Q: An arginine sits on a helix beside a patch of leucines and isoleucines. That is our site on the archaeal UPF0235 protein MCON_1367, and the binder is an antibody Fv.

The target is: MDYAEALDSHPLGCIIRFEVVPGSSRLAVPSGFNPWRRSLEARLTEKPSRGRANRQLVEELARILGVDESGIEVIKGEKSGRKLLLVKGIEKDRAVLILKPLLDQ

The starting Fv is: VH: QVQLVQSGAEVKKPGASVKVSCKASGYTSTNYVMNWVRQATGQGLEWMGWIFFDSGRTGYAQKFQGRVTMTRNTSISTAYMELSSLRSEDTAVYYCARNLGAIINSGMGYWGQGTTVTVSS VL: QSVLTQPPSVSAAPGQKVTISCSGSSSNIGKGLVSWYQQLPGTAPKLLIYDNSKRASGIPDRFSGSKSGTSATLGITGLQTGDEADYYCGTVDLRSGVNFVFGGGTKLTVL

Here is the predicted structure of the unmutated complex.
Amino acid sequence: MDYAEALDSHPLGCIIRFEVVPGSSRLAVPSGFNPWRRSLEARLTEKPSRGRANRQLVEELARILGVDESGIEVIKGEKSGRKLLLVKGIEKDRAVLILKPLLDQ
Amino acid sequence: QVQLVQSGAEVKKPGASVKVSCKASGYTSTNYVMNWVRQATGQGLEWMGWIFFDSGRTGYAQKFQGRVTMTRNTSISTAYMELSSLRSEDTAVYYCARNLGAIINSGMGYWGQGTTVTVSS
Amino acid sequence: QSVLTQPPSVSAAPGQKVTISCSGSSSNIGKGLVSWYQQLPGTAPKLLIYDNSKRASGIPDRFSGSKSGTSATLGITGLQTGDEADYYCGTVDLRSGVNFVFGGGTKLTVL
């Protein structure tokens, strides 16, 4: 699996494509990879209303990548299960290095 | 070339506070992580906390939560660590250590010379 | 008691190879990037290895790092008397928030 396909380089860091399932019984970021849509998957325990699921995704991704959460922004799909996140402060290759072990399980 | 120069040695009594400074030079970016790490004589390295230099957001080791405050002044490229309610067990060399990049997960690539803090009555 | 377990000491003769282990868990080594530090007597630590296996600037290729599962290893070949130091592994520990942890350290003696 080439999980790097879910990420694009950006001058400020990288962009990550996510497909999310809010209201899940467990939290998992990432929870998988969709090779068809070239997206990482995430299971979120928060409900999708009032931006709660988006905040949980941002918080958990920042924790996993070790970046400042103030540098993560949902740039597309704020009200959709298919989202683009701009993640500042980390290059694509390093983000893949951190995420790959979590996905290879 | 990145250099980290720390403030001089301190002698304190139990119950006092100490504030150690760490001035960075030789670079232009403020987007990095600074750590504070201490080492008592004959002991291993003990991580105390990190600060994102740009935002000022911090994370502290649970052991120091409530006693440590990490701050910075971006205009003079200086980070600070303040430890309060000092005990004899706080006697150690205190290091600032900057990560290679803007993530907590990267290596601590640049280290200050260390600041000895002695706590005795 | 360190979250990351290293042997307290290792020794080998000049010219030989030594490995230093660092054992952790899925919440730290399993999820984080491992770094290694050398501390010569009376000096500040120095970064040797970062991102599991990359050598820091100026570090000779006789130093190597690897990670497998929840364990990491520092390898040193062609031992020199100047390699006599304390060695620490380090990584994040996601169990206690976004925190960093060091191993307990390993004293390398070159006999």
């Amino acid at each position: 699996m080439d999980y790097a396909e879910a990420l694009d380089s950006h001058p400020l860091g990288c962009i990550i494509r996510f497909e999310v399932v809010p209201g899940s019984s467990r939290l998992a970021v990432p929870s998988g990879f969709n090779p068809w849509r070239r997206s990482l998957e995430a299971r979120l325990t928060e409900k999708p209303s009032r931006g709660r699921a988006n905040r949980q995704l941002v918080e958990e991704l920042a924790r996993i990548l070790g970046v400042d959460e103030s540098g993560i922004e949902v740039i597309k799909g704020e009200k959709s299960g298919r989202k683009l996140l701009l993640v500042k402060g980390i290059e694509k290759d390093r983000a893949v290095l951190i995420l790959k072990p979590l996905l290879d399980q | 070339q990145v250099q980290l120069v720390q403030s001089g040695a301190e002698v304190k009594k139990p119950g006092a506070s100490v504030k150690v400074s760490c001035k960075a030079s030789g670079y232009t970016s403020t987007n990095y992580v600074m750590n504070w790490v201490r080492q008592a004589t004959g002991q291993g390295l003990e991580w105390m906390g990190w600060i994102f230099f740009d935002s000022g957001r911090t994370g502290y080791a649970q052991k120091f939560q409530g006693r440590v405050t990490m701050t910075r002044n971006t205009s003079i490229s200086t980070a600070y660590m303040e430890l309060s309610s000092l005990r004899s067990e706080d006697t150690a060399v205190y290091y600032c250590a900057r990560n290679l990049g803007a993530i907590i997960n990267s290596g601590m690539g640049y280290w200050g010379q260390g600041t000895t803090v002695t706590v005795s009555s | 008691q360190s979250v990351l377990t290293q042997p307290p000491s290792v020794s080998a003769a000049p010219g030989q190879k030594v490995t230093i282990s660092c054992s952790g868990s899925s919440s730290n080594i399993g999820k984080g990037l491992v770094s290694w530090y050398q501390q010569l007597p009376g000096t500040a630590p120095k970064l040797l290895i970062y991102d599991n296996s990359k050598r820091a600037s100026g570090i000779p290729d006789r130093f190597s790092g690897s990670k497998s599962g929840t364990s990491a290893t520092l390898g040193i070949t062609g031992l020199q008397t100047g390699d006599e130091a304390d060695y620490y592994c380090g990584t994040v520990d996601l169990r206690s928030g976004v925190n960093f942890v060091f191993g307990g350290g390993t004293k390398l003696t070159v006999l």

How should I read the results?

A: Every structure and binding outcome here is computed, not measured. HC and LC mark the binder's heavy and light chains, each numbered sequentially. The parent sequence is the best design so far.

Q: Take LC L94Y, in CDR-L3, where the leucine's backbone hydrogen-bonds to target R63. Would dropping this candidate mean missing a better binder?

A: Yes, it is predicted to bind better, and it becomes the parent sequence. Tyrosine rests against target I64 and hydrogen-bonds to its backbone. Pairing a ring with a polar tip probably suits this helix end.

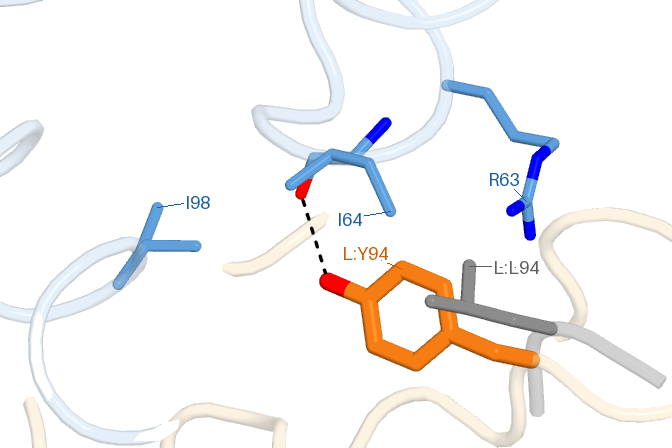
LC L94Y near target R63, I64 and I98, with the old side chain gray, the new one orange and target residues blue. Each close-up shows one of several predicted models, with close polar atoms joined by dashes; only those that persist from model to model count as bonds in the text.

Q: LC K31, in CDR-L1, lies against target L102. Is the effect of LC K31L on affinity positive, negative or null?

A: Positive in the model, so the swap carries forward. Leucine touches the same L102, and a nonpolar neighbor likely suits that residue better than a charged one.

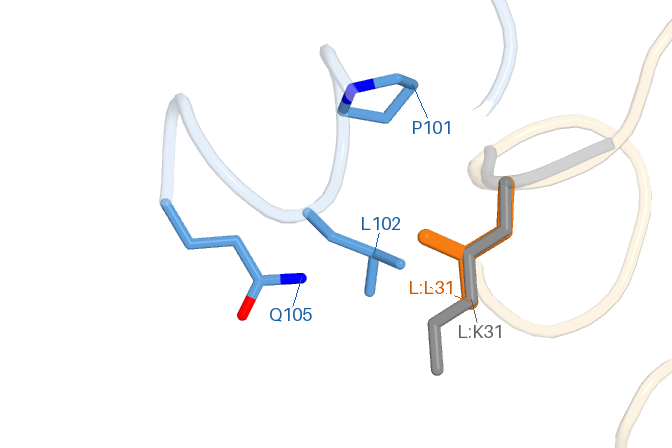
LC K31L with target P101, L102 and Q105.

Q: LC Y94 now touches target R63 and I64, bonding to the latter's backbone. Would the reversion LC Y94L be preferred?

A: No, the parent sequence is predicted to bind better. Leucine touches R63 and bonds to it through its own backbone, but loses I64, which probably explains tyrosine's advantage.

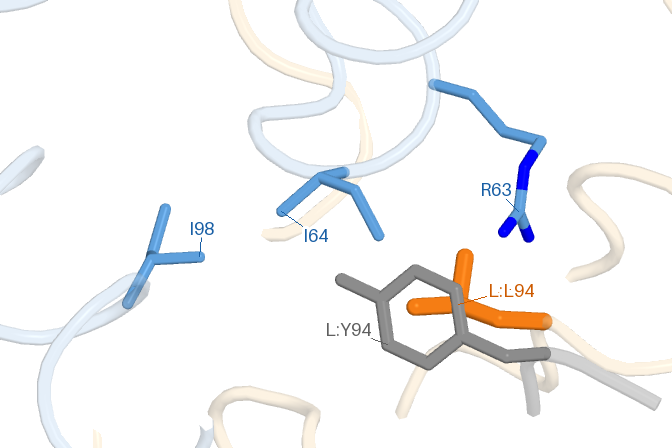
LC Y94L with target R63, I64 and I98.

Q: If LC Y94Q replaces that same ring against target R63 and I64, does the binder hold more firmly?

A: No, less firmly, by prediction. Glutamine hydrogen-bonds to R63 but gives up I64, and HC N105 also loses its bond to the I64 backbone. Polarity alone seems a poor substitute for the ring.

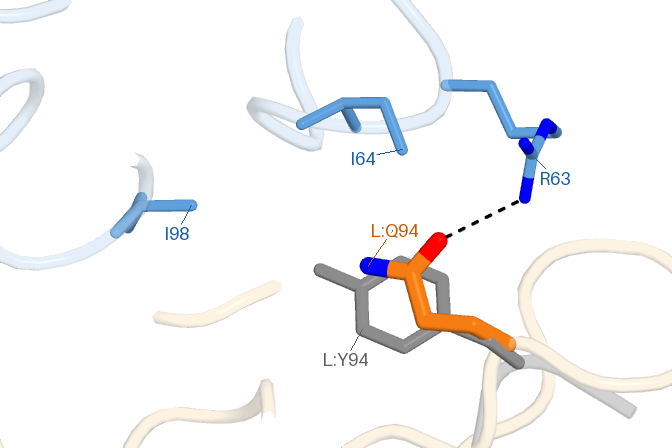
LC Y94Q with target R63, I64 and I98.

Q: HC S55, in CDR-H2, hydrogen-bonds to target D68. Would I miss a better binder by skipping HC S55G?

A: No, skip it; predicted binding falls sharply. Glycine hardly reaches D68, suggesting that the serine hydroxyl is an important partner for that carboxylate.

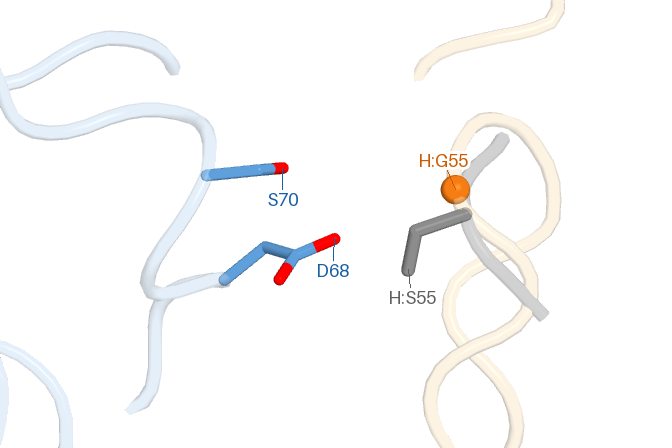
HC S55G with target D68 and S70.

Q: HC S106, in CDR-H3, only grazes target R94. Which way does HC S106R move affinity, if at all?

A: Strongly downward in the model. No reliable pose emerges, so repulsion or crowding between the two arginines is only a guess.

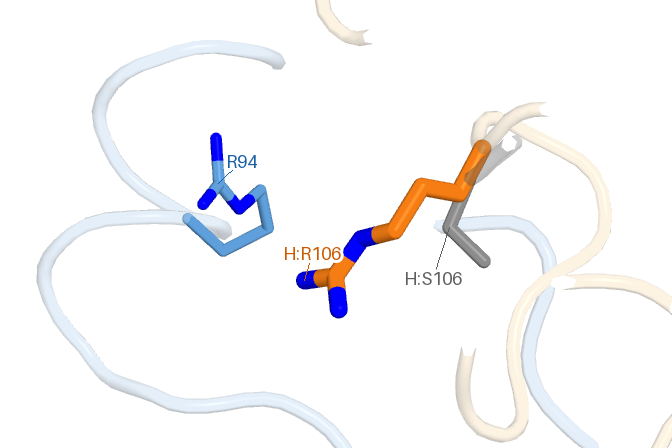
HC S106R with target R94.

Q: HC F52, in CDR-H2, rests on target V67 and D68. Would HC F52Y be preferred over the parent sequence?

A: No, it is expected to bind far worse. Its placement is uncertain, but the added hydroxyl may have no room against this loop.

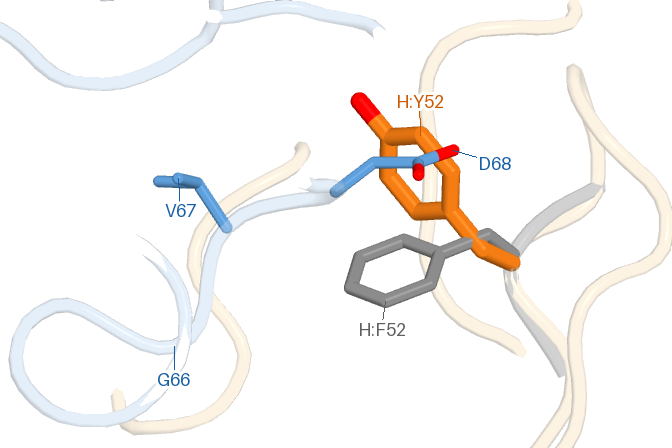
HC F52Y laid onto the earlier design's pose, with target G66, V67 and D68.

Q: With HC S55E replacing the serine that bonds to target D68, is the grip firmer?

A: No, the predicted grip is much weaker. The model cannot settle on a pose; plausibly, an acid facing D68 trades a hydrogen bond for repulsion.

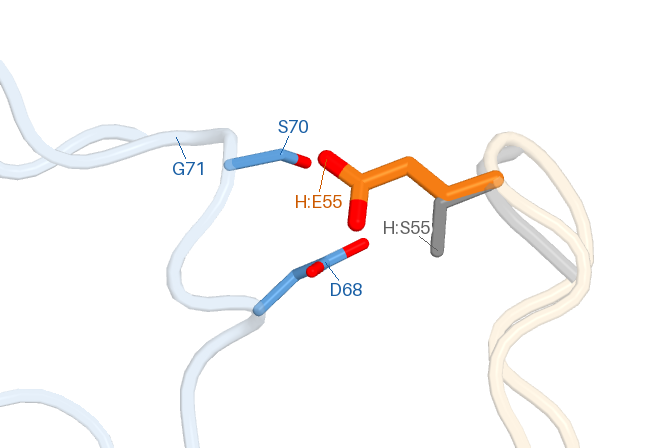
HC S55E laid onto the earlier design's pose, with target D68, S70 and G71.

Q: HC S55H changes that same partner of target D68. Would leaving it out cost me a better binder?

A: No, computed binding declines steeply, again without a trustworthy pose. Histidine can donate a hydrogen bond, so the swaps here together suggest a need for both a donor and small size.

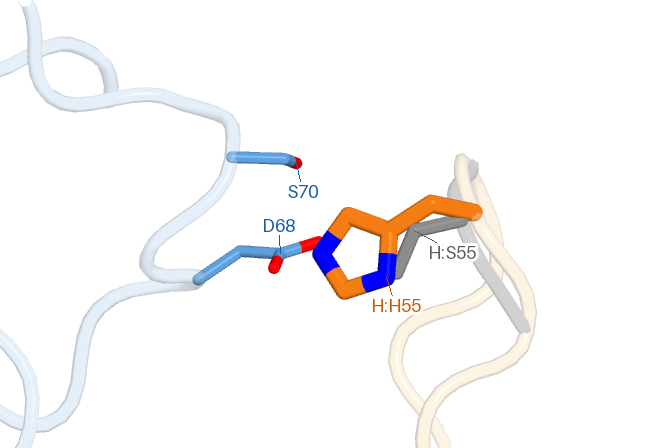
HC S55H laid onto the earlier design's pose, with target D68 and S70.

Q: HC N105, in CDR-H3, bonds to the target's I64 backbone and touches its I98. Is HC N105H positive, negative or null?

A: About null for predicted affinity, so asparagine stays. Histidine keeps both contacts and adds target L65, while LC D51 loses touch with target L97. These changes may cancel.

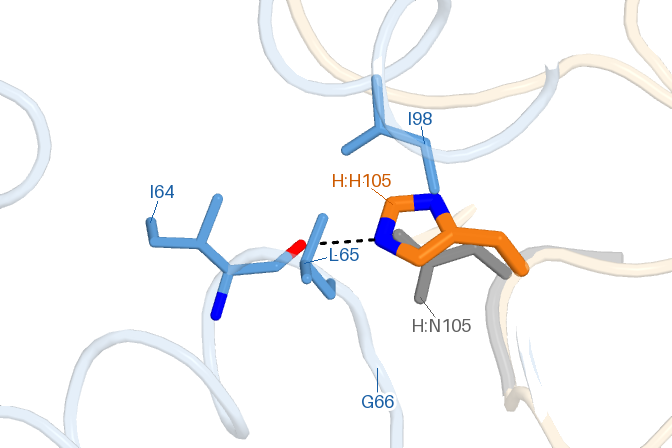
HC N105H with target I64, L65, G66 and I98.

Q: HC F52G removes the ring lying on target V67 and D68. Is this candidate preferable?

A: No, the parent sequence binds far better in the model. There is no dependable pose, but losing the ring probably leaves a gap. Alongside the tyrosine result, that suggests a close fit for phenylalanine.

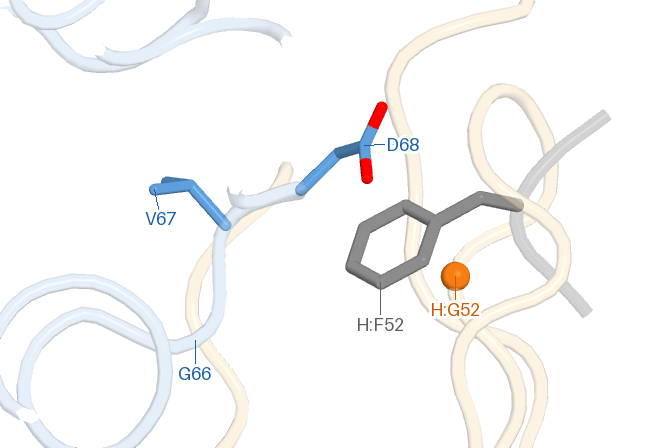
HC F52G with target G66, V67 and D68.

Q: HC I104, in CDR-H3, touches target G66, and their backbones share a hydrogen bond. Would HC I104V hold on more firmly?

A: No, about as firmly by prediction, and isoleucine stays. Valine keeps both interactions, presumably because a backbone bond has little use for the extra carbon.

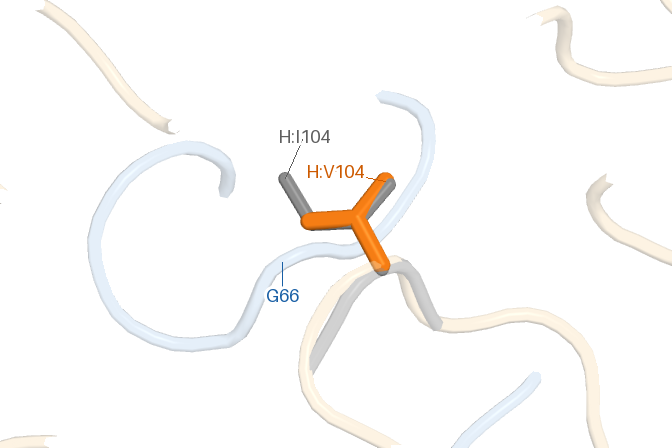
HC I104V with target G66.

Q: HC I103, also in CDR-H3, nestles against target V67, I90 and R94. Would dropping HC I103T mean missing a better binder?

A: Yes, predicted binding improves, making this the parent sequence. Threonine still touches I90 and hydrogen-bonds to the backbone of target L65 and G66. Its hydroxyl likely satisfies polar groups that isoleucine cannot.

The neighbors adjust too. HC A102 gains a backbone-to-backbone bond with target G89, HC S106 meets target R94, and HC N105 shifts its bond from the backbone of target I64 to that of L65.

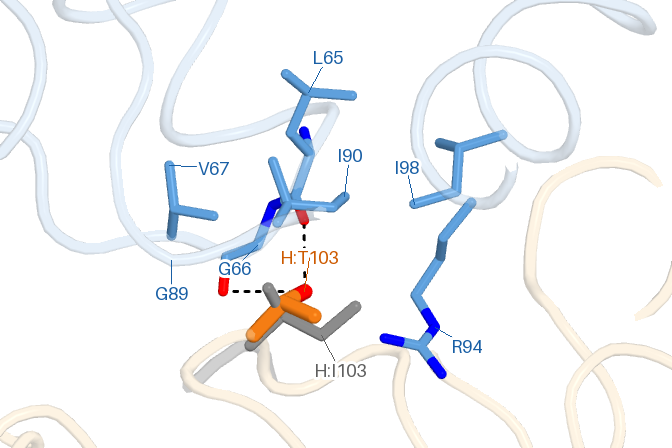
HC I103T with target L65, G66, V67, G89, I90, R94 and I98.

Q: HC G101, in the same loop, scarcely brushes target G89. Does HC G101F raise affinity, lower it or leave it alone?

A: It raises modelled affinity and carries forward. The ring lies against target R94, possibly making a cation-pi interaction. LC L31 also picks up target P101, and the LC Y94 backbone bonds to target R63. Meanwhile HC A102 loses its G89 contacts and HC N105 its bond to target L65, so those appear dispensable.

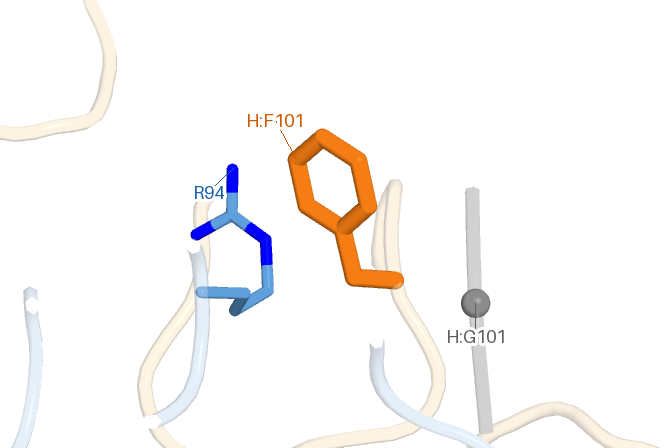
HC G101F with target R94.

Q: HC R57, in CDR-H2, forms a salt bridge with target D68 and touches target E69. Would HC R57K be preferred?

A: No, neither is predicted to bind better, so arginine stays. Lysine makes little contact with either acid. The bridge may add little, though the contacts don't explain the tie.

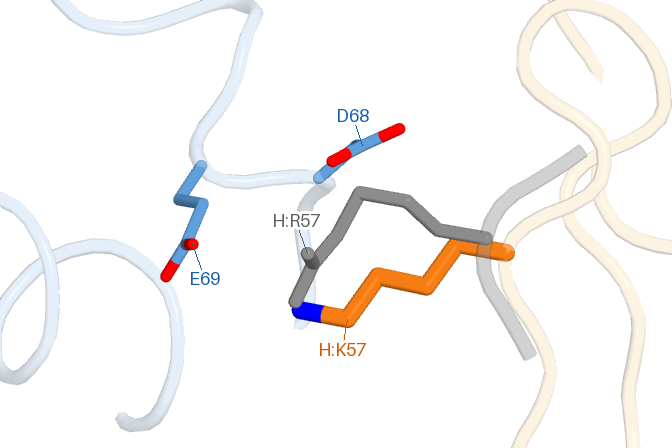
HC R57K with target D68 and E69.

Q: LC G30, in CDR-L1, just skims target P101. Would LC G30L tighten the hold?

A: No, the expected hold is about the same, and glycine remains. Leucine only grazes target P101 and Q105, probably burying too little surface to matter.

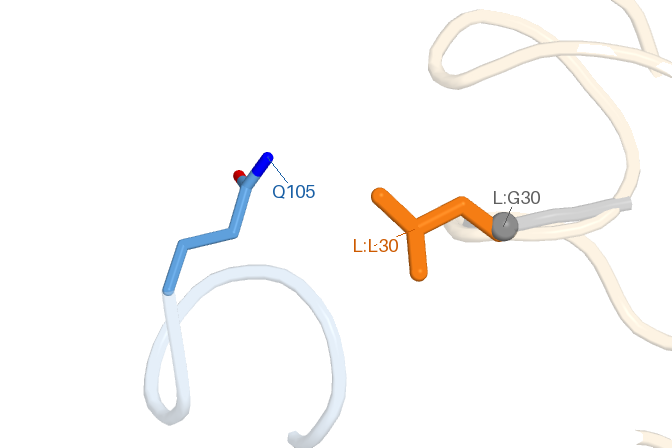
LC G30L with target Q105.

Q: LC L31 sits against target P101 and L102. Would passing over LC L31Q lose me a better binder?

A: No, predicted binding declines. Glutamine keeps L102 but loses P101. As with the original lysine, a polar end seems less suited to this nonpolar patch.

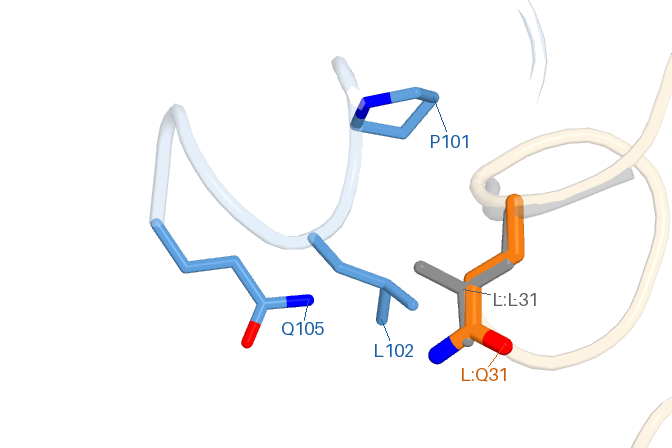
LC L31Q with target P101, L102 and Q105.

Q: Which design comes out best overall?

A: The one carrying HC G101F/I103T and LC K31L/L94Y. It is predicted to bind far better than the start, with a confidently modelled interface.

Its sequence is: VH: QVQLVQSGAEVKKPGASVKVSCKASGYTSTNYVMNWVRQATGQGLEWMGWIFFDSGRTGYAQKFQGRVTMTRNTSISTAYMELSSLRSEDTAVYYCARNLFATINSGMGYWGQGTTVTVSS VL: QSVLTQPPSVSAAPGQKVTISCSGSSSNIGLGLVSWYQQLPGTAPKLLIYDNSKRASGIPDRFSGSKSGTSATLGITGLQTGDEADYYCGTVDYRSGVNFVFGGGTKLTVL

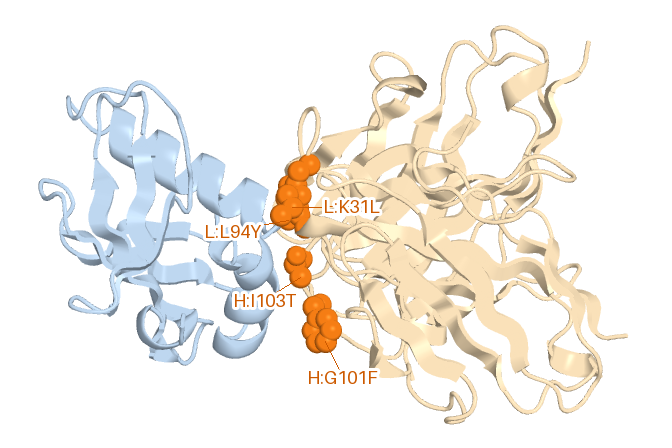
The whole final complex, with the target pale blue, the binder pale orange and side chains that differ from the start as orange spheres.

Q: What does this target want from a binder?

A: At the target's V67 and D68, the predictions favor phenylalanine at HC 52 and a small hydrogen-bond donor, serine, at HC 55. They also reward partners for the target's backbone: tyrosine at LC 94 for I64, and threonine at HC 103 for L65 and G66. HC 104 bonds to target G66 through its own backbone and accepts isoleucine or valine.

Along the helix bearing target R94, they favor an aromatic ring at HC 101 against that arginine, which also keeps a salt bridge with the unvaried LC D51. Further along, leucine at LC 31 suits target P101 and L102.

They argue against removing or enlarging the side chains at HC 52 and HC 55, putting like charges beside target D68 or R94, and using glutamine at LC 31 or LC 94.